# Shaping a minibinder against a PolC-type DNA polymerase

Our starting design was a 66-residue minibinder that laid its first and third helices against a Corynebacterium PolC-type DNA polymerase III, or possibly just one domain of it.

The binder began as: MVDYRRFKTVTEAIEALRDSPELRAQLGIPDPVPPDAPPEVREELRERWMDAAMDFLLEWDDERRR

The target was: MFGLFQSKPKPTGALAQMPPWPAPSTPLDQLNLLAVDIETTGFDAKRDHLISIGWVPINGGEIQLSGAGYTVVKSEHTVGESATIHQLTDAMVAQGLEQQAALEAFLAALESRVLLAHFASLETSFLDVLCQKYFNAPLRAPVVDTFALERRHMERMGTYPRGEDLRLARVRERYGLPWYGNHNALSDALACAELYLALRVHTKANTLKALHNSQP

Predicted structure:
Amino acid sequence: MFGLFQSKPKPTGALAQMPPWPAPSTPLDQLNLLAVDIETTGFDAKRDHLISIGWVPINGGEIQLSGAGYTVVKSEHTVGESATIHQLTDAMVAQGLEQQAALEAFLAALESRVLLAHFASLETSFLDVLCQKYFNAPLRAPVVDTFALERRHMERMGTYPRGEDLRLARVRERYGLPWYGNHNALSDALACAELYLALRVHTKANTLKALHNSQP
Amino acid sequence: MVDYRRFKTVTEAIEALRDSPELRAQLGIPDPVPPDAPPEVREELRERWMDAAMDFLLEWDDERRR
């Protein structure tokens, strides 16, 4: 069974050149993460377009704002979809990076970092499609999901939240974190980074592997 | 009753929601924004769709974990 199911395509280009991901044994105090948020025209990675990517690095227990980034992504089909985005003008979208260049900028920021996101399946679904398109393989980064971490924490405390209770704004409010009003992919990535640091206070996990085991 | 466990990925779940008027009717979810929607209401319709679709994905995530 292994040979047939393990013959995944070999990554190419920038994805093939990625350094090793953090080891599962990495202590959380030494763990580097990249908080990531995306803005899209919808939730379907095969049919919808990635509009922007924002990221905020975390080194151990500290947010690294100097490494934060934000890029707008040119649409392969610029008509209609760009017009539905209130915070982006047609001129801003026309000045965005091509998809591959945007993906490469993101991959550079992700080097040797765990991908951190809130409800990370959405981020990974879009990033996997793009990595497959340009680099012949999905991203395969290790992932920490603040949505899943909070669900696990609440269930451990005897509370059984619904998905609505786990939306980023709701969880941040429960932890006393400020609400930023207007948001974009960068501010939402920062919000996710802050939430991760707040959630870390309650974990007994000491390593990346233990943190993954605490996610459902 | 919707069988959320038949969807293996976020993409499968959202495609099922987008492609099935019957599923949307069962869940009380609005249709995706029509391409001919008047410009003055298009963003409102988009916001409603995105909110409802996110609620669906969150419910899918809840049910597949149980």
């Amino acid at each position: 069974m292994f040979g047939l199911f393990q013959s995944k395509p070999k990554p190419t280009g920038a994805l093939a050149q990625m350094p090793p991901w953090p080891a599962p044994s990495t202590p959380l105090d030494q763990l580097n993460l990249l908080a990531v948020d995306i803005e899209t025209t919808g939730f379907d990675a095969k049919r919808d377009h990635l509009i922007s990517i924002g990221w905020v690095p975390i080194n151990g227990g500290e947010i690294q704002l100097s490494g934060a980034g934000y890029t707008v992504v040119k649409s392969e089909h610029t008509v209609g979809e760009s017009a539905t985005i209130h915070q982006l003008t047609d001129a801003m979208v026309a000045q965005g990076l091509e998809q591959q260049a945007a993906l490469e900028a993101f991959l550079a920021a992700l080097e040797s970092r765990v991908l951190l996101a809130h409800f990370a399946s959405l981020e990974t679904s879009f990033l996997d499609v793009l990595c497959q398109k340009y680099f012949n393989a999905p991203l395969r980064a290790p992932v920490v999901d603040t949505f899943a971490l909070e669900r696990r924490h609440m269930e451990r405390m005897g509370t059984y939240p619904r998905g609505e209770d786990l939306r980023l704004a709701r969880v941040r409010e429960r932890y006393g974190l400020p609400w930023y009003g207007n948001h974009n992919a960068l501010s939402d990535a920062l919000a996710c980074a802050e939430l991760y640091l707040a959630l870390r206070v309650h974990t007994k996990a000491n390593t990346l592997k233990a943190l993954h085991n605490s996610q459902p | 009753m919707v069988d959320y466990r038949r969807f293996k990925t976020v993409t499968e779940a959202i495609e099922a929601l987008r492609d099935s008027p019957e599923l949307r009717a069962q869940l009380g979810i609005p249709d995706p924004v029509p391409p001919d929607a008047p410009p003055e209401v298009r963003e409102e319709l988009r916001e409603r769709w995105m909110d409802a679709a996110m609620d669906f994905l969150l419910e899918w995530d809840d049910e597949r974990r149980r």

Helix 1 met a target loop carrying Phe43, Asp44 and Arg47. Helix 3 ran across the target's aromatic Phe43, Phe119 and Phe147, and its acidic side chains paired with target Arg151, Arg162 and Arg167.

Please remember that every structure here, and every gain, loss or tie, was computed rather than measured. A script chose the mutations, and each candidate was compared with the best design so far, which I'll call the parent.

## The Asp44 loop and the face of helix 3

We began with Glu15Tyr and Met54His. Glu15 had paired with target Arg47 beside Asp44, while Met54 had rested on target Phe43 and Leu122. The mutations left us with a far weaker predicted binder. It could not be placed reliably on the target, so no contacts told us which change mattered.

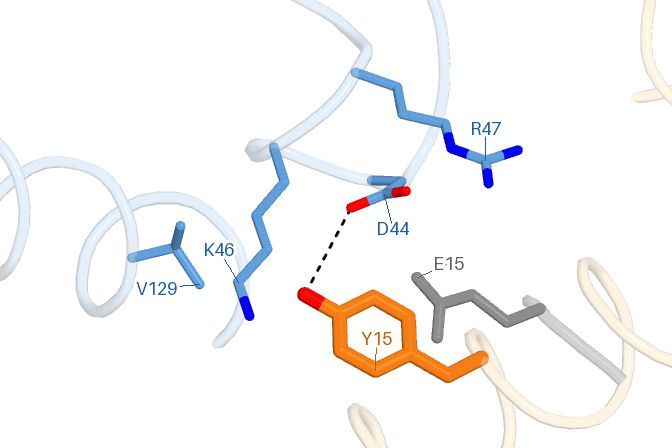
Glu15Tyr, with the old side chain gray, the new one orange, and target residues including Asp44 and Arg47 blue. Each close-up shows one of several predicted models, with close polar atoms joined by dashes; a bond that most other predictions lack is treated as absent in the text.

Next came Glu59Arg, at a residue that had formed a salt bridge with target Arg162. This candidate was a comparable predicted hit to the parent, which we kept. Arg59 found no lasting partner, but binder Arg42 paired with target Glu81, perhaps offsetting the loss.

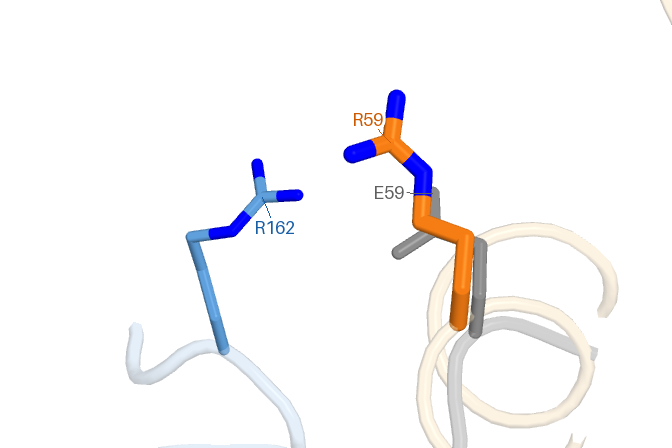
Glu59Arg beside target Arg162.

Then we had Glu15Gln with Arg65Phe. Both old residues had sat near a like charge on the target, Glu15 by Asp44 and Arg65 by Arg151. Adding the pair was expected to tighten binding, and this became the parent. Gln15 gave up the Arg47 salt bridge but hydrogen-bonded to Asp44, while Phe65 just grazed target Pro216. Relief of repulsion at either site could explain the gain.

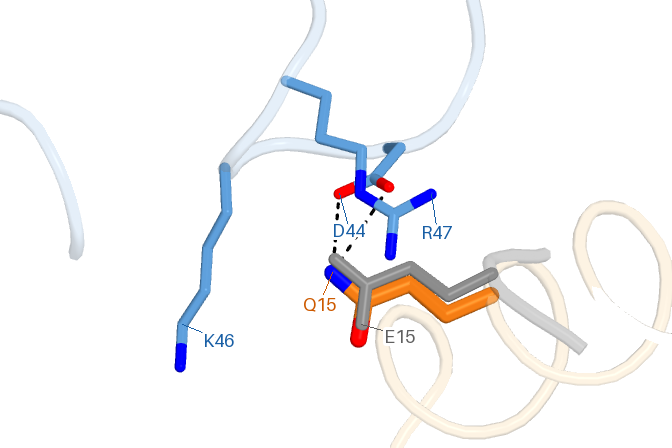
Glu15Gln near target Asp44, Lys46 and Arg47.

## Around the target's Phe43, Phe119 and Arg167

Now consider Leu57Val with Asp61Ser. Leu57 had spanned target Phe43 and Phe119, and Asp61 had touched Phe119 while pairing with target Arg151. These mutations left a much weaker binder in the prediction. Val57 no longer reached Phe43, and Ser61 offered Arg151 a hydrogen bond in place of the salt bridge. Either shortening may have been costly.

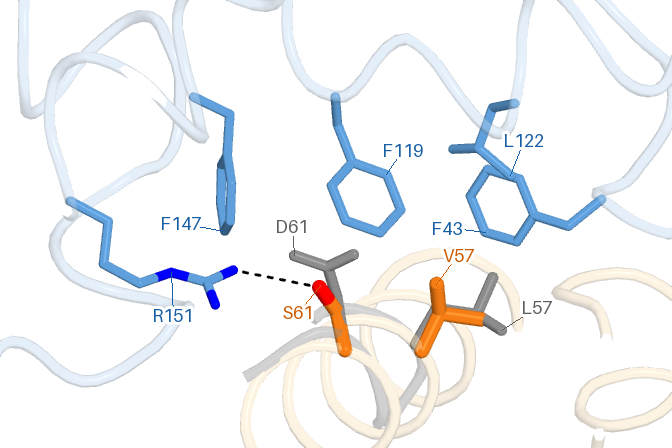
Leu57Val and Asp61Ser among target Phe43, Phe119 and Arg151.

Another candidate combined Asp55Glu with Leu57Lys, changing a partner of target Arg167 along with that same leucine. It was a far weaker predicted hit than the parent, with no dependable binding arrangement. I suspect a charged lysine suited the aromatic surface poorly, though the longer acid may have contributed.

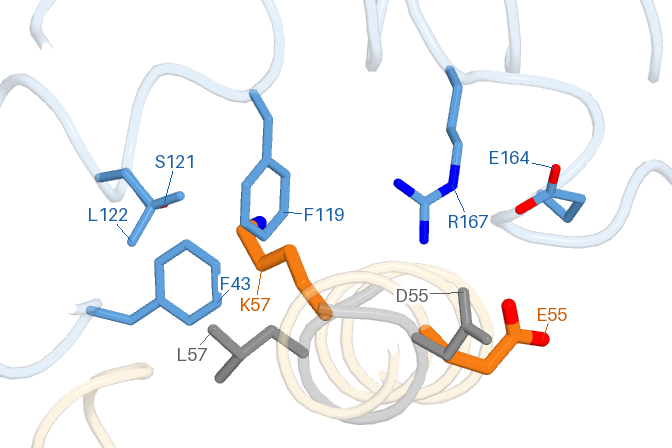
Asp55Glu and Leu57Lys, overlaid on the parent's pose, near target Phe43, Phe119, Glu164 and Arg167.

Asp51Glu lengthened an acid that had only brushed target Arg167. Adding it was expected to make little difference to binding, so the parent stayed. Glu51 held no consistent contact, and new contacts elsewhere with target Glu81 and Ile85 brought no evident benefit.

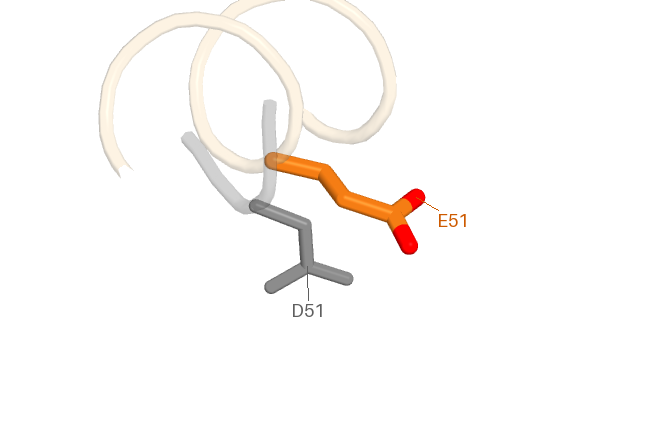
Asp51Glu, with no target residue near enough to draw.

What about Phe7Tyr with Met54Tyr? Phe7, in a binder loop, had no regular partner, while Met54 in this parent lay against target Phe43, Phe119 and Arg167. The pair gave a stronger predicted binder, and we carried both forward. Tyr54 kept those neighbors, and Tyr7 stayed unengaged. Binder Val10 now reached Phe119, and hydrogen bonds formed to target Arg167 and Gly163, although helix 1 lost some salt bridges. The ring at 54 plausibly filled the aromatic patch better, but neither mutation was tested alone.

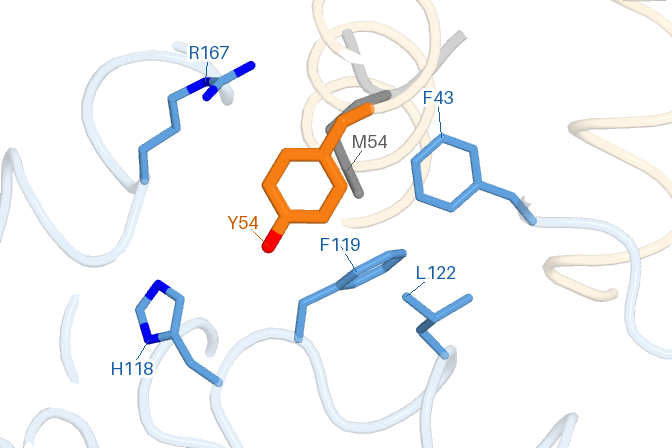
Met54Tyr among target Phe43, Phe119, Leu122 and Arg167.

## The target's charged rim, from Arg151 to Glu164

Asp62Ser replaced an acid that had touched target Phe147 and paired with Arg151, close to the target's Glu155. This candidate was a stronger predicted hit and became the parent. Ser62 retained only the Phe147 contact, while binder Arg66 settled against target Tyr160. Notice that we gave up a salt bridge here. Removing a negative charge near Glu155 may have been worth more.

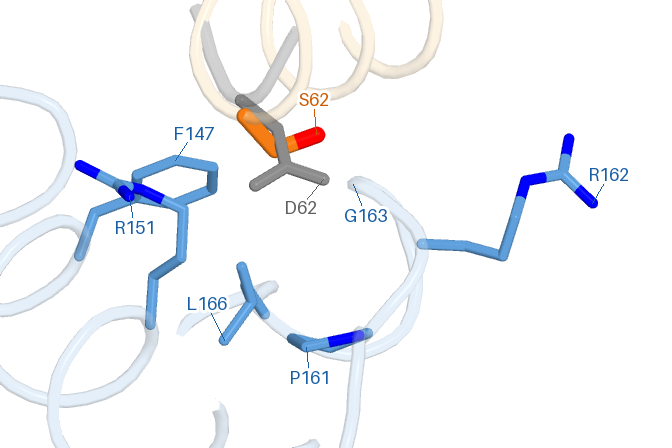
Asp62Ser near target Phe147, Arg151 and Leu166.

Arg46Glu and Glu59Arg each reversed a charge. Arg46 had skimmed target Thr40, Thr41, Ser82 and Ile85, and Glu59 had engaged target Arg162 and the Gly163 backbone. Adding both was predicted to leave binding about the same, and we kept the parent. Glu46 had no stable contact. Arg59 sat near Arg162 but paired with target Glu164, so the rim's mixed charges apparently accommodated either sign.

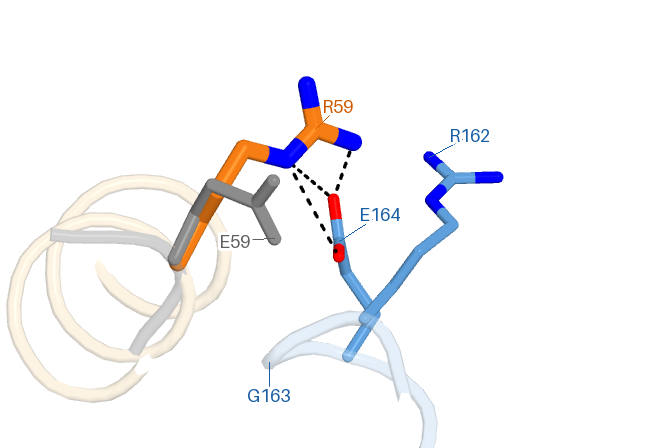
Glu59Arg beside target Arg162, Gly163 and Glu164.

Ala53Val and Ser62Tyr enlarged small residues that had rested on target Phe43 and Phe147, respectively. They left the binder far weaker, as modelled. Val53 still touched Phe43, and Tyr62 added contacts with target Arg151, Glu155 and Leu166. Elsewhere, though, binder Val10 lost target Phe119, and the hydrogen bonds from binder Gln15 and Asp51 to target Asp44 and Arg167 disappeared. Extra bulk at either position may have shifted the whole binder.

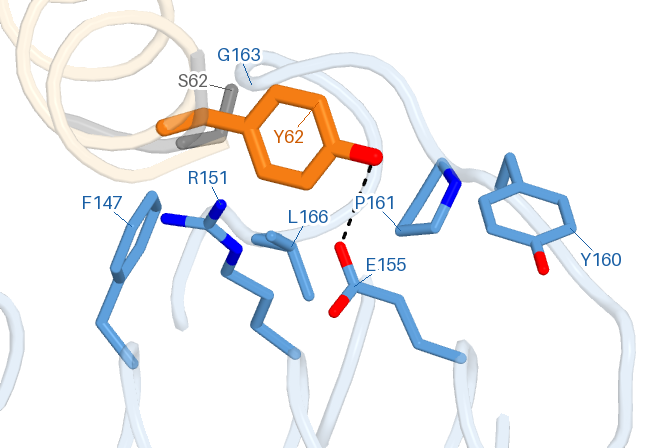
Ser62Tyr among target Phe147, Arg151, Glu155 and Leu166.

## The middle of helix 3

Next were Ala53Leu and Asp55Leu. Ala53 had sat on target Phe43, and Asp55 had paired with target Arg167 near Glu164. Adding these mutations was expected to weaken binding. Leu53 stayed on Phe43, while Leu55 leaned on Glu164 and lost the salt bridge. The same Val10, Gln15 and Asp51 contacts vanished again, which hinted at crowding from position 53.

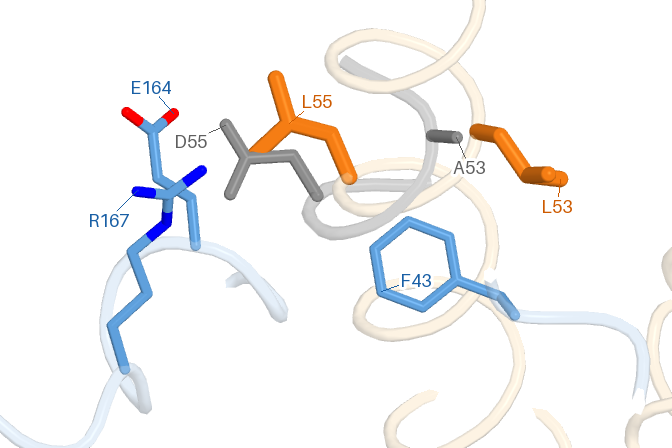
Ala53Leu and Asp55Leu with target Phe43, Glu164 and Arg167.

Ala53Met with Glu59Tyr changed that alanine again, together with the acid that had held target Arg162 and Gly163. This was a much weaker predicted hit than the parent. No trustworthy pose emerged, so crowding against Phe43 remained a guess.

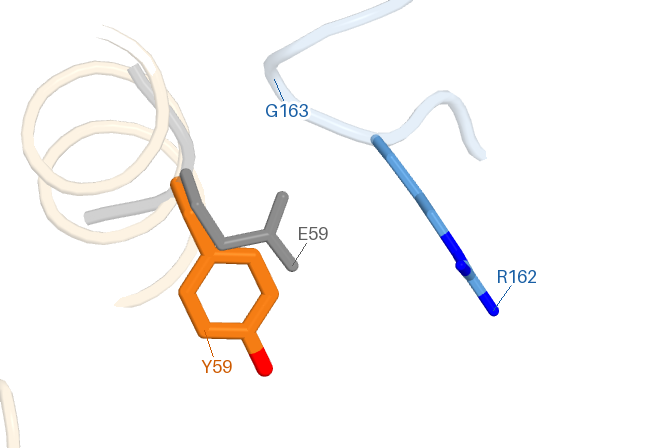
Glu59Tyr beside target Arg162 and Gly163.

We then paired Gln15Ser with Leu58His. Gln15 had hydrogen-bonded to target Asp44, and Leu58 had nestled among target Phe119, Phe147, Gly163 and Arg167. The mutations left a weaker predicted binder. Ser15 kept the hydrogen bond with less packing, and His58 kept the leucine's neighbors, but binder Val10 and Asp51 lost their holds on Phe119 and Arg167. A polar ring may have fitted this largely greasy site less well.

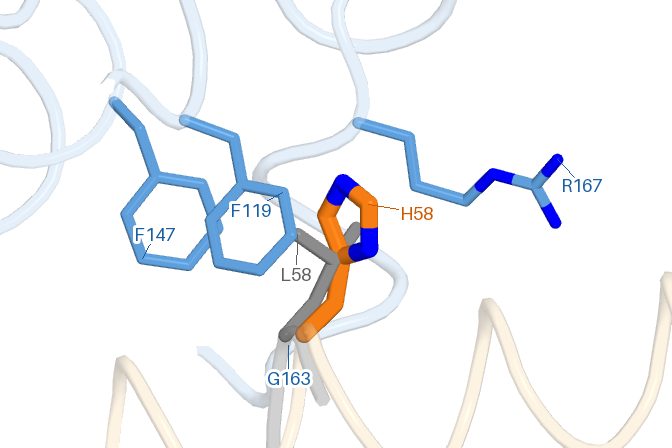
Leu58His among target Phe119, Phe147, Gly163 and Arg167.

## The two ends of helix 3

Glu43Gln neutralized a binder residue that had no persistent target contact. The candidate was a comparable predicted hit, and the parent stayed. Gln43 found no partner either, which probably explained the tie.

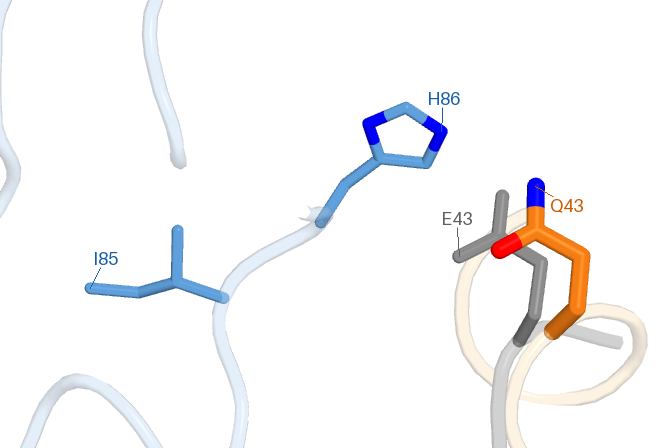
Binder mutation Glu43Gln near target Ile85 and His86.

Ser62Asp came with Arg64Tyr. Ser62 had lain against target Phe147, and Arg64 had lightly touched target Ser121. Adding the pair was predicted to weaken binding greatly. Asp62 regained its salt bridge to target Arg151 but again sat near Glu155, and Tyr64 engaged nothing consistently. The binder's Phe65 and Arg66 also came away from target Pro216 and Tyr160. That fitted the earlier preference for serine, although Tyr64 may have shared the blame.

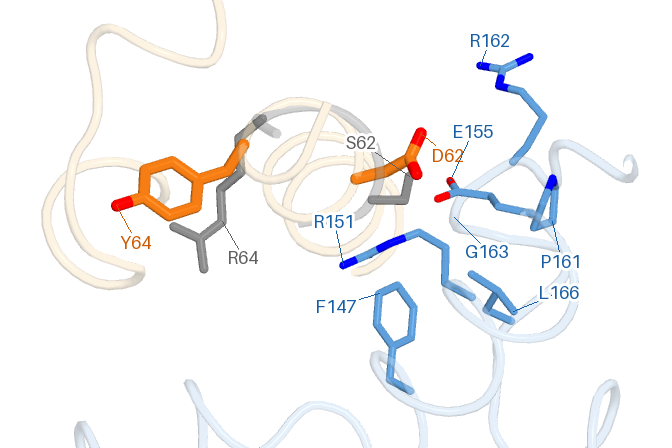
Ser62Asp and Arg64Tyr with target Phe147, Arg151 and Glu155.

## The whole interface

The best design overall carried Phe7Tyr, Glu15Gln, Met54Tyr, Asp62Ser and Arg65Phe. It was predicted to bind far better than the start, with a confidently modelled interface.

Its sequence was: MVDYRRYKTVTEAIQALRDSPELRAQLGIPDPVPPDAPPEVREELRERWMDAAYDFLLEWDSERFR

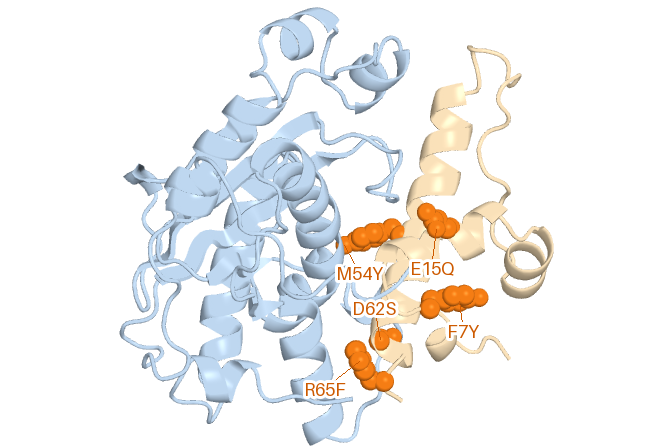
The final complex, with the target pale blue, the binder pale orange and the mutated side chains as orange spheres.

So what did this target want? The predictions favored a close hydrophobic fit over its Phe43, Phe119 and Phe147, supplied by the binder's Met50, a small Ala53, an aromatic Tyr54, and leucines at 57 and 58, with Val10 and Ile14 alongside. Around that core, they favored a neutral hydrogen-bonding side chain at binder position 15 and a small, uncharged one at 62, the only gain traced to a single mutation. The best design also kept acids at 51 and 55 for target Arg167 and had an uncharged ring at 65, while position 59 tolerated either charge.

The predictions argued against bulk at 53 or 62, a shorter or charged residue at 57, and histidine at 54 or 58, though each of those warnings came from paired mutations. They also argued against an acid at 62 beside the target's Glu155, even when it brought a salt bridge.